Biochemist: The target is a DUF1330 domain-containing protein from Actinomycetota: MPEPQKPLHLCCLLWAHDDTADALTRYEDTVLDLLAEHGGAVVSRVIGAGHDGTPHEVQILSMADRDALDAYLADPRRVALADERDRTIARTDVFEVDIRTGGTSSL

The starting nanobody, numbered sequentially along its chain, is: QVQLVESGGGLVQAGGSLRLSCAASGFTSSQTHFAWFRRAPGKEREFVAAIIVINGETFYTDSVKGRFTISRDHAKNTVSLQMNSLRPEDTAVYYCATSSRLSMGVYWGQGTRVTVSA

Predicted structure:
């Protein structure tokens, strides 16, 4: 029997160009909807104001493995939006992470 | 750094053929796909064709299906676009593009001009 797969977890940091923050969010809404078809999911997605060099979005993504990630990145529906991506996203940083759970807020 | 150099553009009569080529250099082991885009005069850049590195699948915008063929020479790290049955509306600057799983950014060539005369 195959061993259980360990998911690939990614942290994605996204910066908009000047005045493209709403367009960045709409672009990400569109492409993140494709994740489920590739064995992926959005674990957490947070949107900030982008002040003082902070990213506009921080996303924690889960993918089944590297092949699933590659398939998502190369999905033709995503690829066709490359010019829109370039116009709306100024910078992306992506790196693998381990997710830790813990703590409970009493607020 | 990934660098893309397009070639093969030119002037051709309607109904004719032209073959574009894109040579990629730099970090290419992490590339997920290669694509061709085009920008017609006064218009936004639009998707034309893509080829997926891991499995070789190809995709085309509807207006070019059956006329254009994208292909990749893995050993030479080049991508080609064979354009047959050309029409005046195919007149555009054609751009090669690629992306990497390491940055997700899009890398563009400078483009090659294709003019199709009636």

Structural biologist: All structures and binding outcomes here are computed; none is measured.

Biochemist: What is the verdict on the binder substitutions F59V and L102F together?

Structural biologist: Detrimental to predicted binding. In CDR2, valine still rests against target P76, while position 102 in CDR3 only grazes target V94 with either side chain. The smaller valine may cover the proline less well, but the contacts don't settle the cause. The starting design remains the baseline.

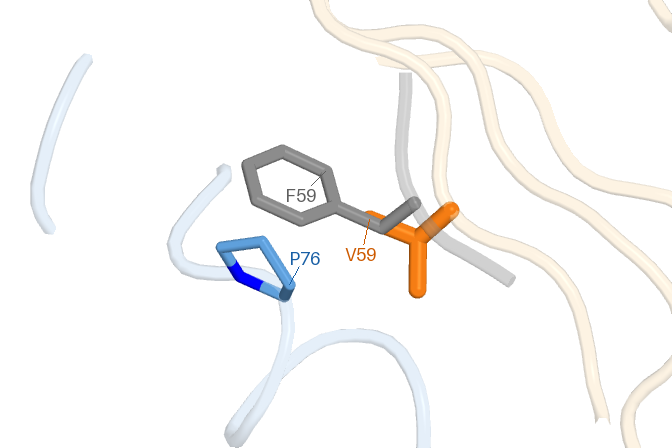
F59V beside target P76, with the old side chain gray, the new one orange and the target blue. The close-ups each come from a single predicted structure, whose polar contacts are dashed; the text counts only contacts that most of the models share.

Biochemist: Is the H33D, I52K mutant an improvement or a regression?

Structural biologist: A predicted regression. In CDR1, H33 lies against target A74 and V79, whereas aspartate keeps only A74. Position 52 in CDR2 leaves target A74 and just brushes A71. The binder shifts, bringing its S99 against target L73 but losing several framework contacts. Charges probably suit this nonpolar patch poorly.

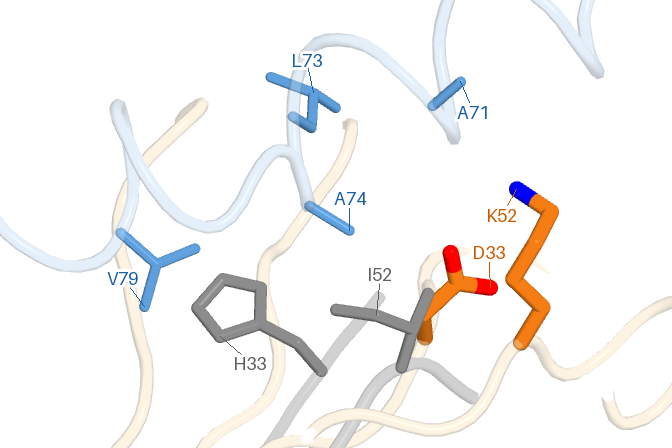
H33D and I52K near target A71, L73, A74 and V79.

Biochemist: Does F59I with S103R give better affinity than the baseline has?

Structural biologist: No, poorer predicted affinity. Isoleucine stays on target P76, and CDR3 position 103 goes from skimming target T92 to forming a salt bridge with D93. An added ion pair need not pay off, since both charges give up some hydration, though either substitution could be responsible.

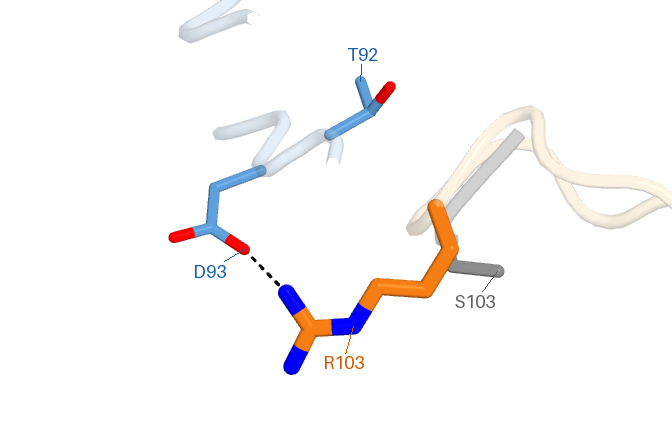
S103R with target T92 and D93.

Biochemist: Tell me what F59I plus R101N does to affinity.

Structural biologist: It lowers the computed affinity. Target P76 stays covered, but CDR3 loses the salt bridge from R101 to target D70, and binder M104 comes off target T92. Asparagine also removes a positive charge close to target R66, yet any relief from repulsion seems insufficient.

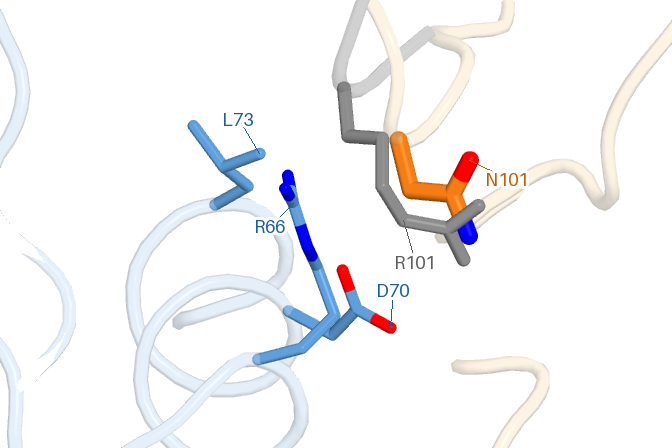
R101N with target R66, D70 and L73.

Biochemist: Rank R101L with S103G against the baseline: which binds more strongly?

Structural biologist: The baseline, by a wide predicted margin. The mutant cannot be placed reliably, so its contacts are unknown. Leucine cannot pair with target D70 as arginine does, and glycine may loosen CDR3.

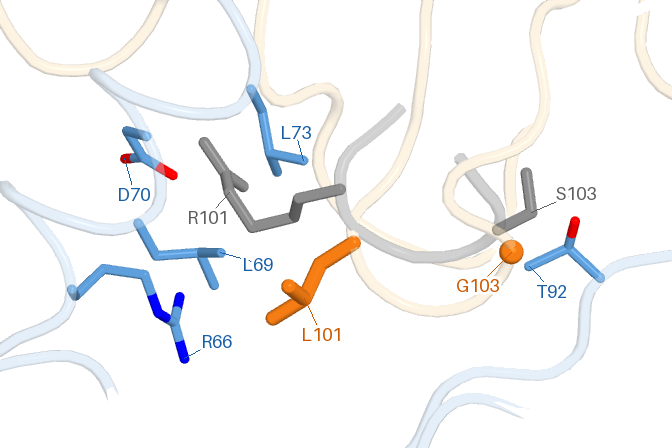
R101L and S103G with target R66, L69, D70, L73 and T92.

Biochemist: Quick question: does I52K alone improve binding?

Structural biologist: No, it is predicted to bind worse. Lysine lies against target A74 just as isoleucine does, so the contacts offer no clear explanation. A branched, uncharged side chain may simply be a better neighbor for alanine's methyl group.

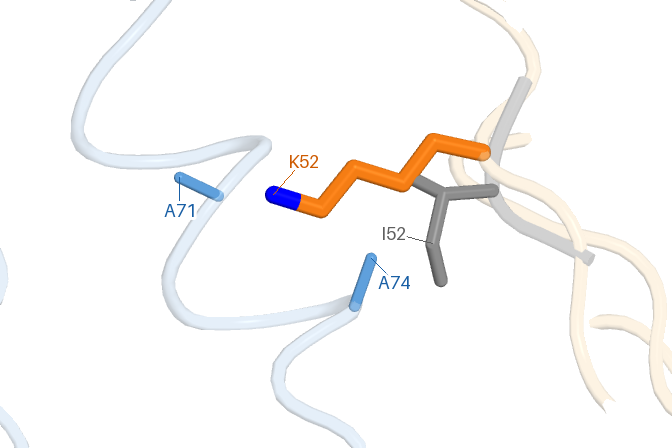
I52K beside target A71 and A74.

Biochemist: Your verdict on M104N?

Structural biologist: Detrimental, the predictions say. This CDR3 methionine nestles among target L73, T92 and V94. Asparagine keeps the backbone hydrogen bond to target R85 and adds a hydrogen bond to R78, but gives up that packing. The site appears to value nonpolar bulk above an extra polar bond.

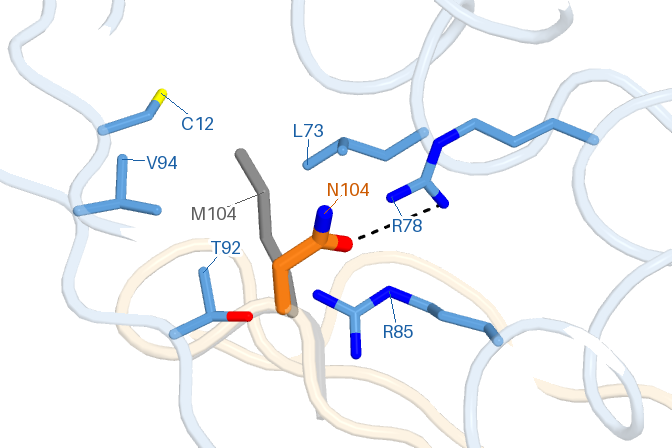
M104N among target C12, L73, R78, R85, T92 and V94.

Biochemist: For binding, is M104H with G105W a step forward or back?

Structural biologist: A large step back in the modelling, with no dependable binding arrangement. Histidine is more polar than methionine, and tryptophan may crowd the loop where glycine scarcely meets target R85. Both explanations are tentative.

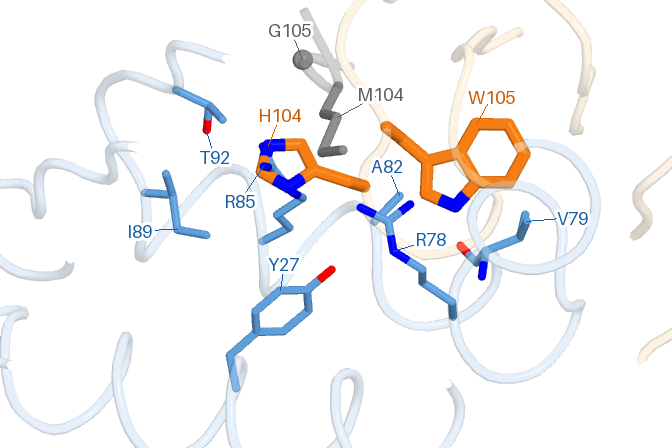
M104H and G105W, laid onto the baseline's pose, near target R78, V79, A82, R85 and T92.

Biochemist: Do H33W and V106I together give better affinity?

Structural biologist: Yes, better predicted affinity, and this mutant becomes the baseline. Tryptophan keeps histidine's contacts with target A74 and V79, reaches A82 and hydrogen-bonds to the backbone of L73. In CDR3, isoleucine retains target A82 and adds R85, while framework F37 gains target D83. Both larger side chains plausibly fill space along the target's helices, so neither gets sole credit.

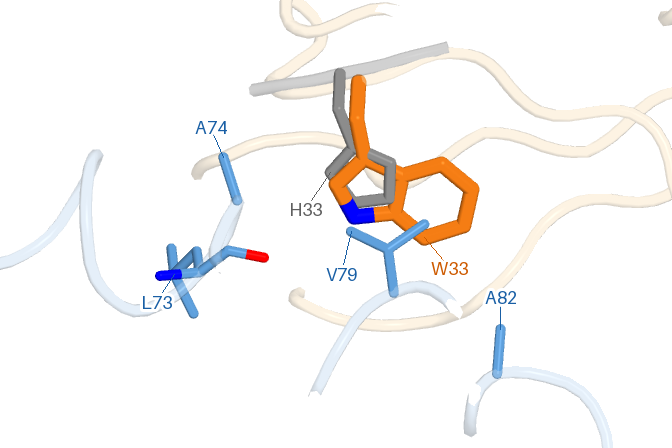
H33W with target L73, A74, V79 and A82.

Biochemist: What does R101K plus S103R do to affinity?

Structural biologist: It sharply lowers the expected affinity. Baseline R101 both leans on target D70 and forms a salt bridge with it, while S103 hardly touches target T92. The mutant's placement is uncertain. Lysine preserves the charge, so arginine's shape may matter at 101, or the added bulk and charge at 103 may interfere.

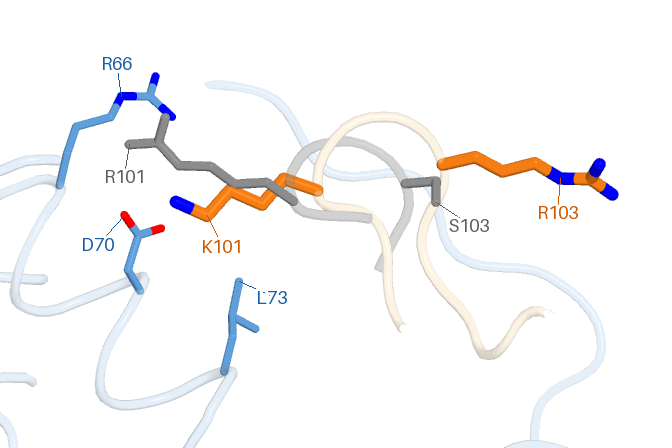
R101K and S103R, superimposed on the baseline's pose, with target R66, D70 and L73.

Biochemist: Which binds more strongly, the W33L mutant or the baseline?

Structural biologist: The baseline is predicted to be far stronger, and no trustworthy complex emerges for the mutant. Leucine lacks both the broad ring spanning target A74, V79 and A82 and a side-chain donor for the L73 backbone. Being hydrophobic is apparently not enough here.

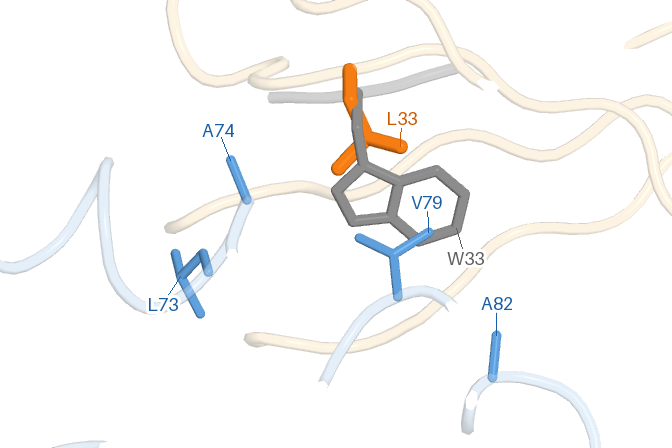
W33L with target L73, A74, V79 and A82.

Biochemist: Briefly, does L102K with M104V help binding?

Structural biologist: No, modelled binding is much worse, and the mutant's position is unresolved. Valine may be too short to reach target L73 and V94 as methionine does. Binder L102 only skims target V94, but a charge there could also contribute.

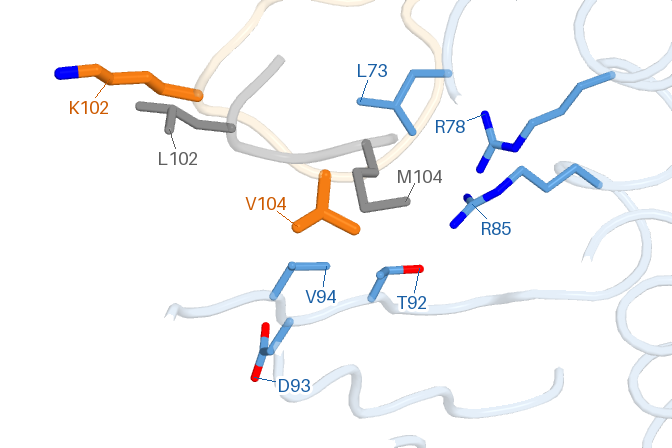
M104V and L102K, overlaid on the baseline's pose, near target L73, R85, T92, D93 and V94.

Biochemist: And the verdict on T32V?

Structural biologist: Beneficial for predicted binding, so it joins H33W and V106I in the baseline. In CDR1, threonine touches target L73, while valine touches both L73 and A74. Replacing a hydroxyl with a methyl probably suits these nonpolar neighbors. Meanwhile, binder W33 loses target A74, and binder R101 no longer sits close to the like charge of target R66.

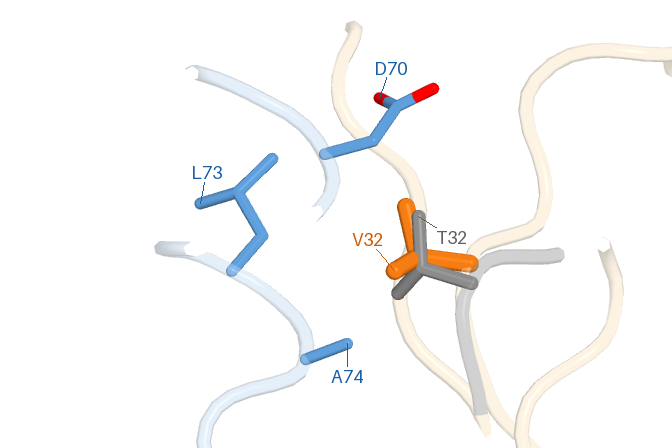
T32V beside target D70, L73 and A74.

Biochemist: Is W33P with M104H an improvement or a regression?

Structural biologist: A large computed regression. Proline touches target A74 but forfeits V79, A82 and the hydrogen bond to L73. Histidine still meets target L73 and V94, although its backbone hydrogen bond moves from R85 to R78. The binder shifts, and framework E44 loses its salt bridge to target R87. Losing the tryptophan is a likely cause, though it isn't isolated here.

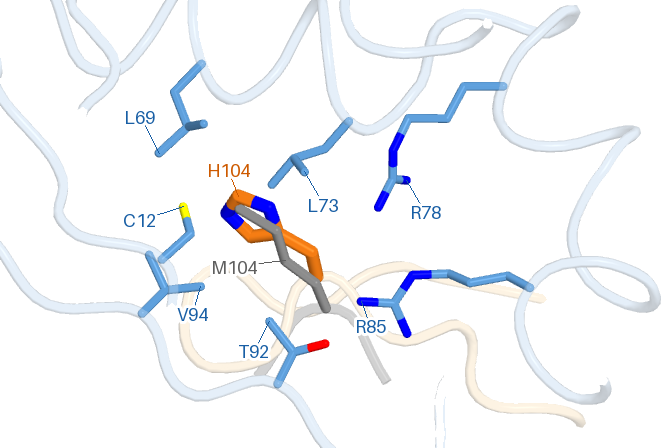
M104H among target L69, L73, R78, R85, T92 and V94.

Biochemist: Does W33L paired with S103H beat the baseline's affinity?

Structural biologist: No, predicted affinity is far poorer. Leucine contacts target A74 and V79, without tryptophan's reach to A82 or its bond to L73. Histidine at 103 makes only glancing contacts, and framework W108 loses its hydrogen bond to target D86. This fits the result for W33L alone.

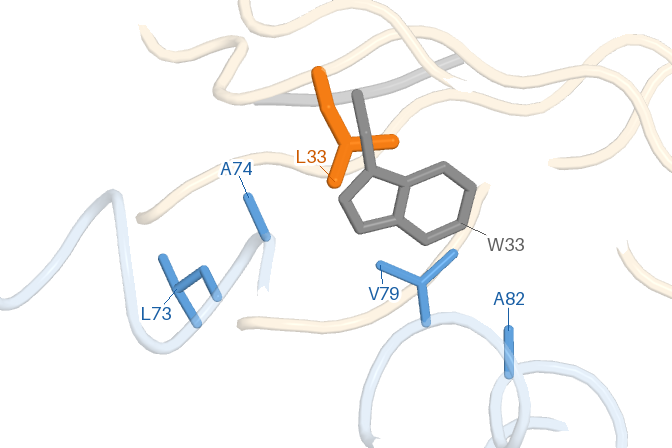
W33L near target L73, A74, V79 and A82.

Biochemist: Tell me how V32T with W33Y affects affinity.

Structural biologist: It lowers modelled affinity greatly. Threonine gives up valine's packing against target L73 and A74, only brushing the latter. Tyrosine retains target V79 but loses A82 and the L73 hydrogen bond. Undoing T32V presumably costs something, but tyrosine also seems unable to reproduce tryptophan's geometry.

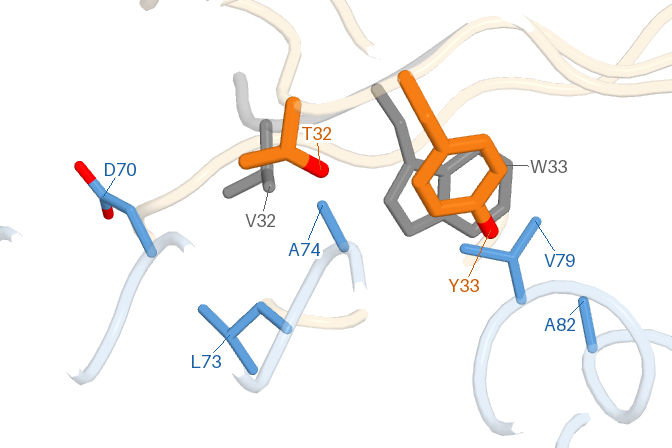
W33Y and V32T with target D70, L73, A74, V79 and A82.

Biochemist: How does S99Q with M104F rank against the baseline?

Structural biologist: The mutant is predicted to bind more strongly, and both substitutions are kept. In CDR3, S99 has no lasting target contact, whereas glutamine hydrogen-bonds to target R78. Phenylalanine preserves methionine's contacts with target L73 and V94 and the backbone bond to R85, while adding L69 and T92. Binder W33 and I106 also regain target A74 and R85, respectively. Fuller packing, the new hydrogen bond or both could explain the gain.

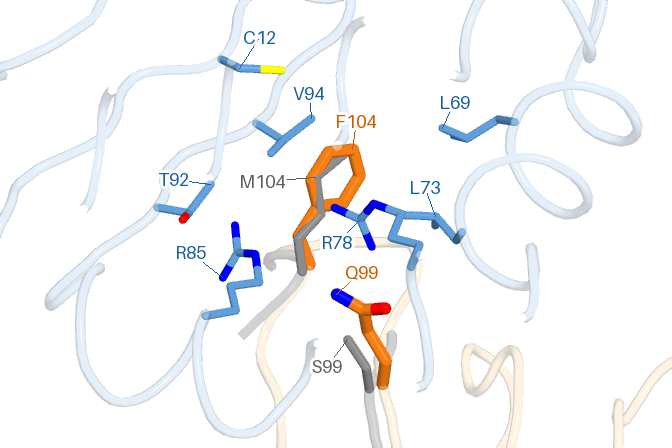
M104F and S99Q among target L69, L73, R78, R85, T92 and V94.

Biochemist: Which design comes out best overall?

Structural biologist: The one carrying T32V, H33W, S99Q, M104F and V106I. It has a confidently modelled interface and is predicted to bind far better than the start: QVQLVESGGGLVQAGGSLRLSCAASGFTSSQVWFAWFRRAPGKEREFVAAIIVINGETFYTDSVKGRFTISRDHAKNTVSLQMNSLRPEDTAVYYCATQSRLSFGIYWGQGTRVTVSA

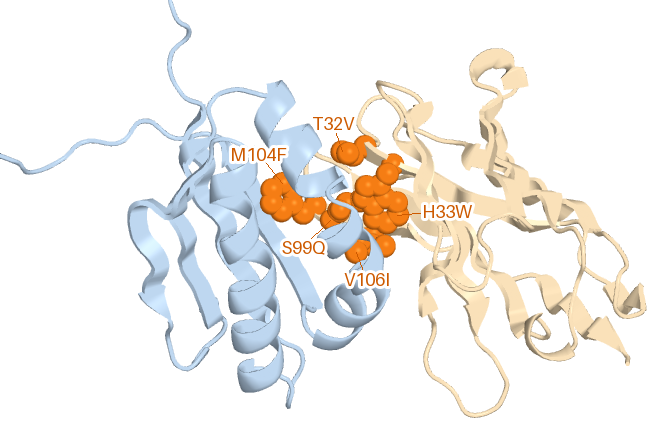
The final complex, with the target pale blue, the binder pale orange and the side chains changed from the start as orange spheres.

Biochemist: So what does this target want from a binder?

Structural biologist: The predictions favor close nonpolar packing supported by well-placed polar bonds. The clearest preference is tryptophan at binder position 33, covering target A74, V79 and A82 while bonding to the L73 backbone. Beside it, valine is preferred to threonine at 32. Position 104 suits a large hydrophobic side chain that bridges the target's helical L69 and L73 and its strand residues T92 and V94. Binder F104, Q99 and I106 are all favored, though each only as half of a pair.

The predictions also favor keeping binder I52 and, less certainly, F59 against target P76 and R101 paired with target D70. Framework F37, F47 and W108 add packing, while E44 and R45 form salt bridges with target R87 and D83; alternatives there are untested. Avoid leucine at 33, lysine at 52 and asparagine at 104, and be wary of other replacements for the tryptophan or of small or polar residues at 104.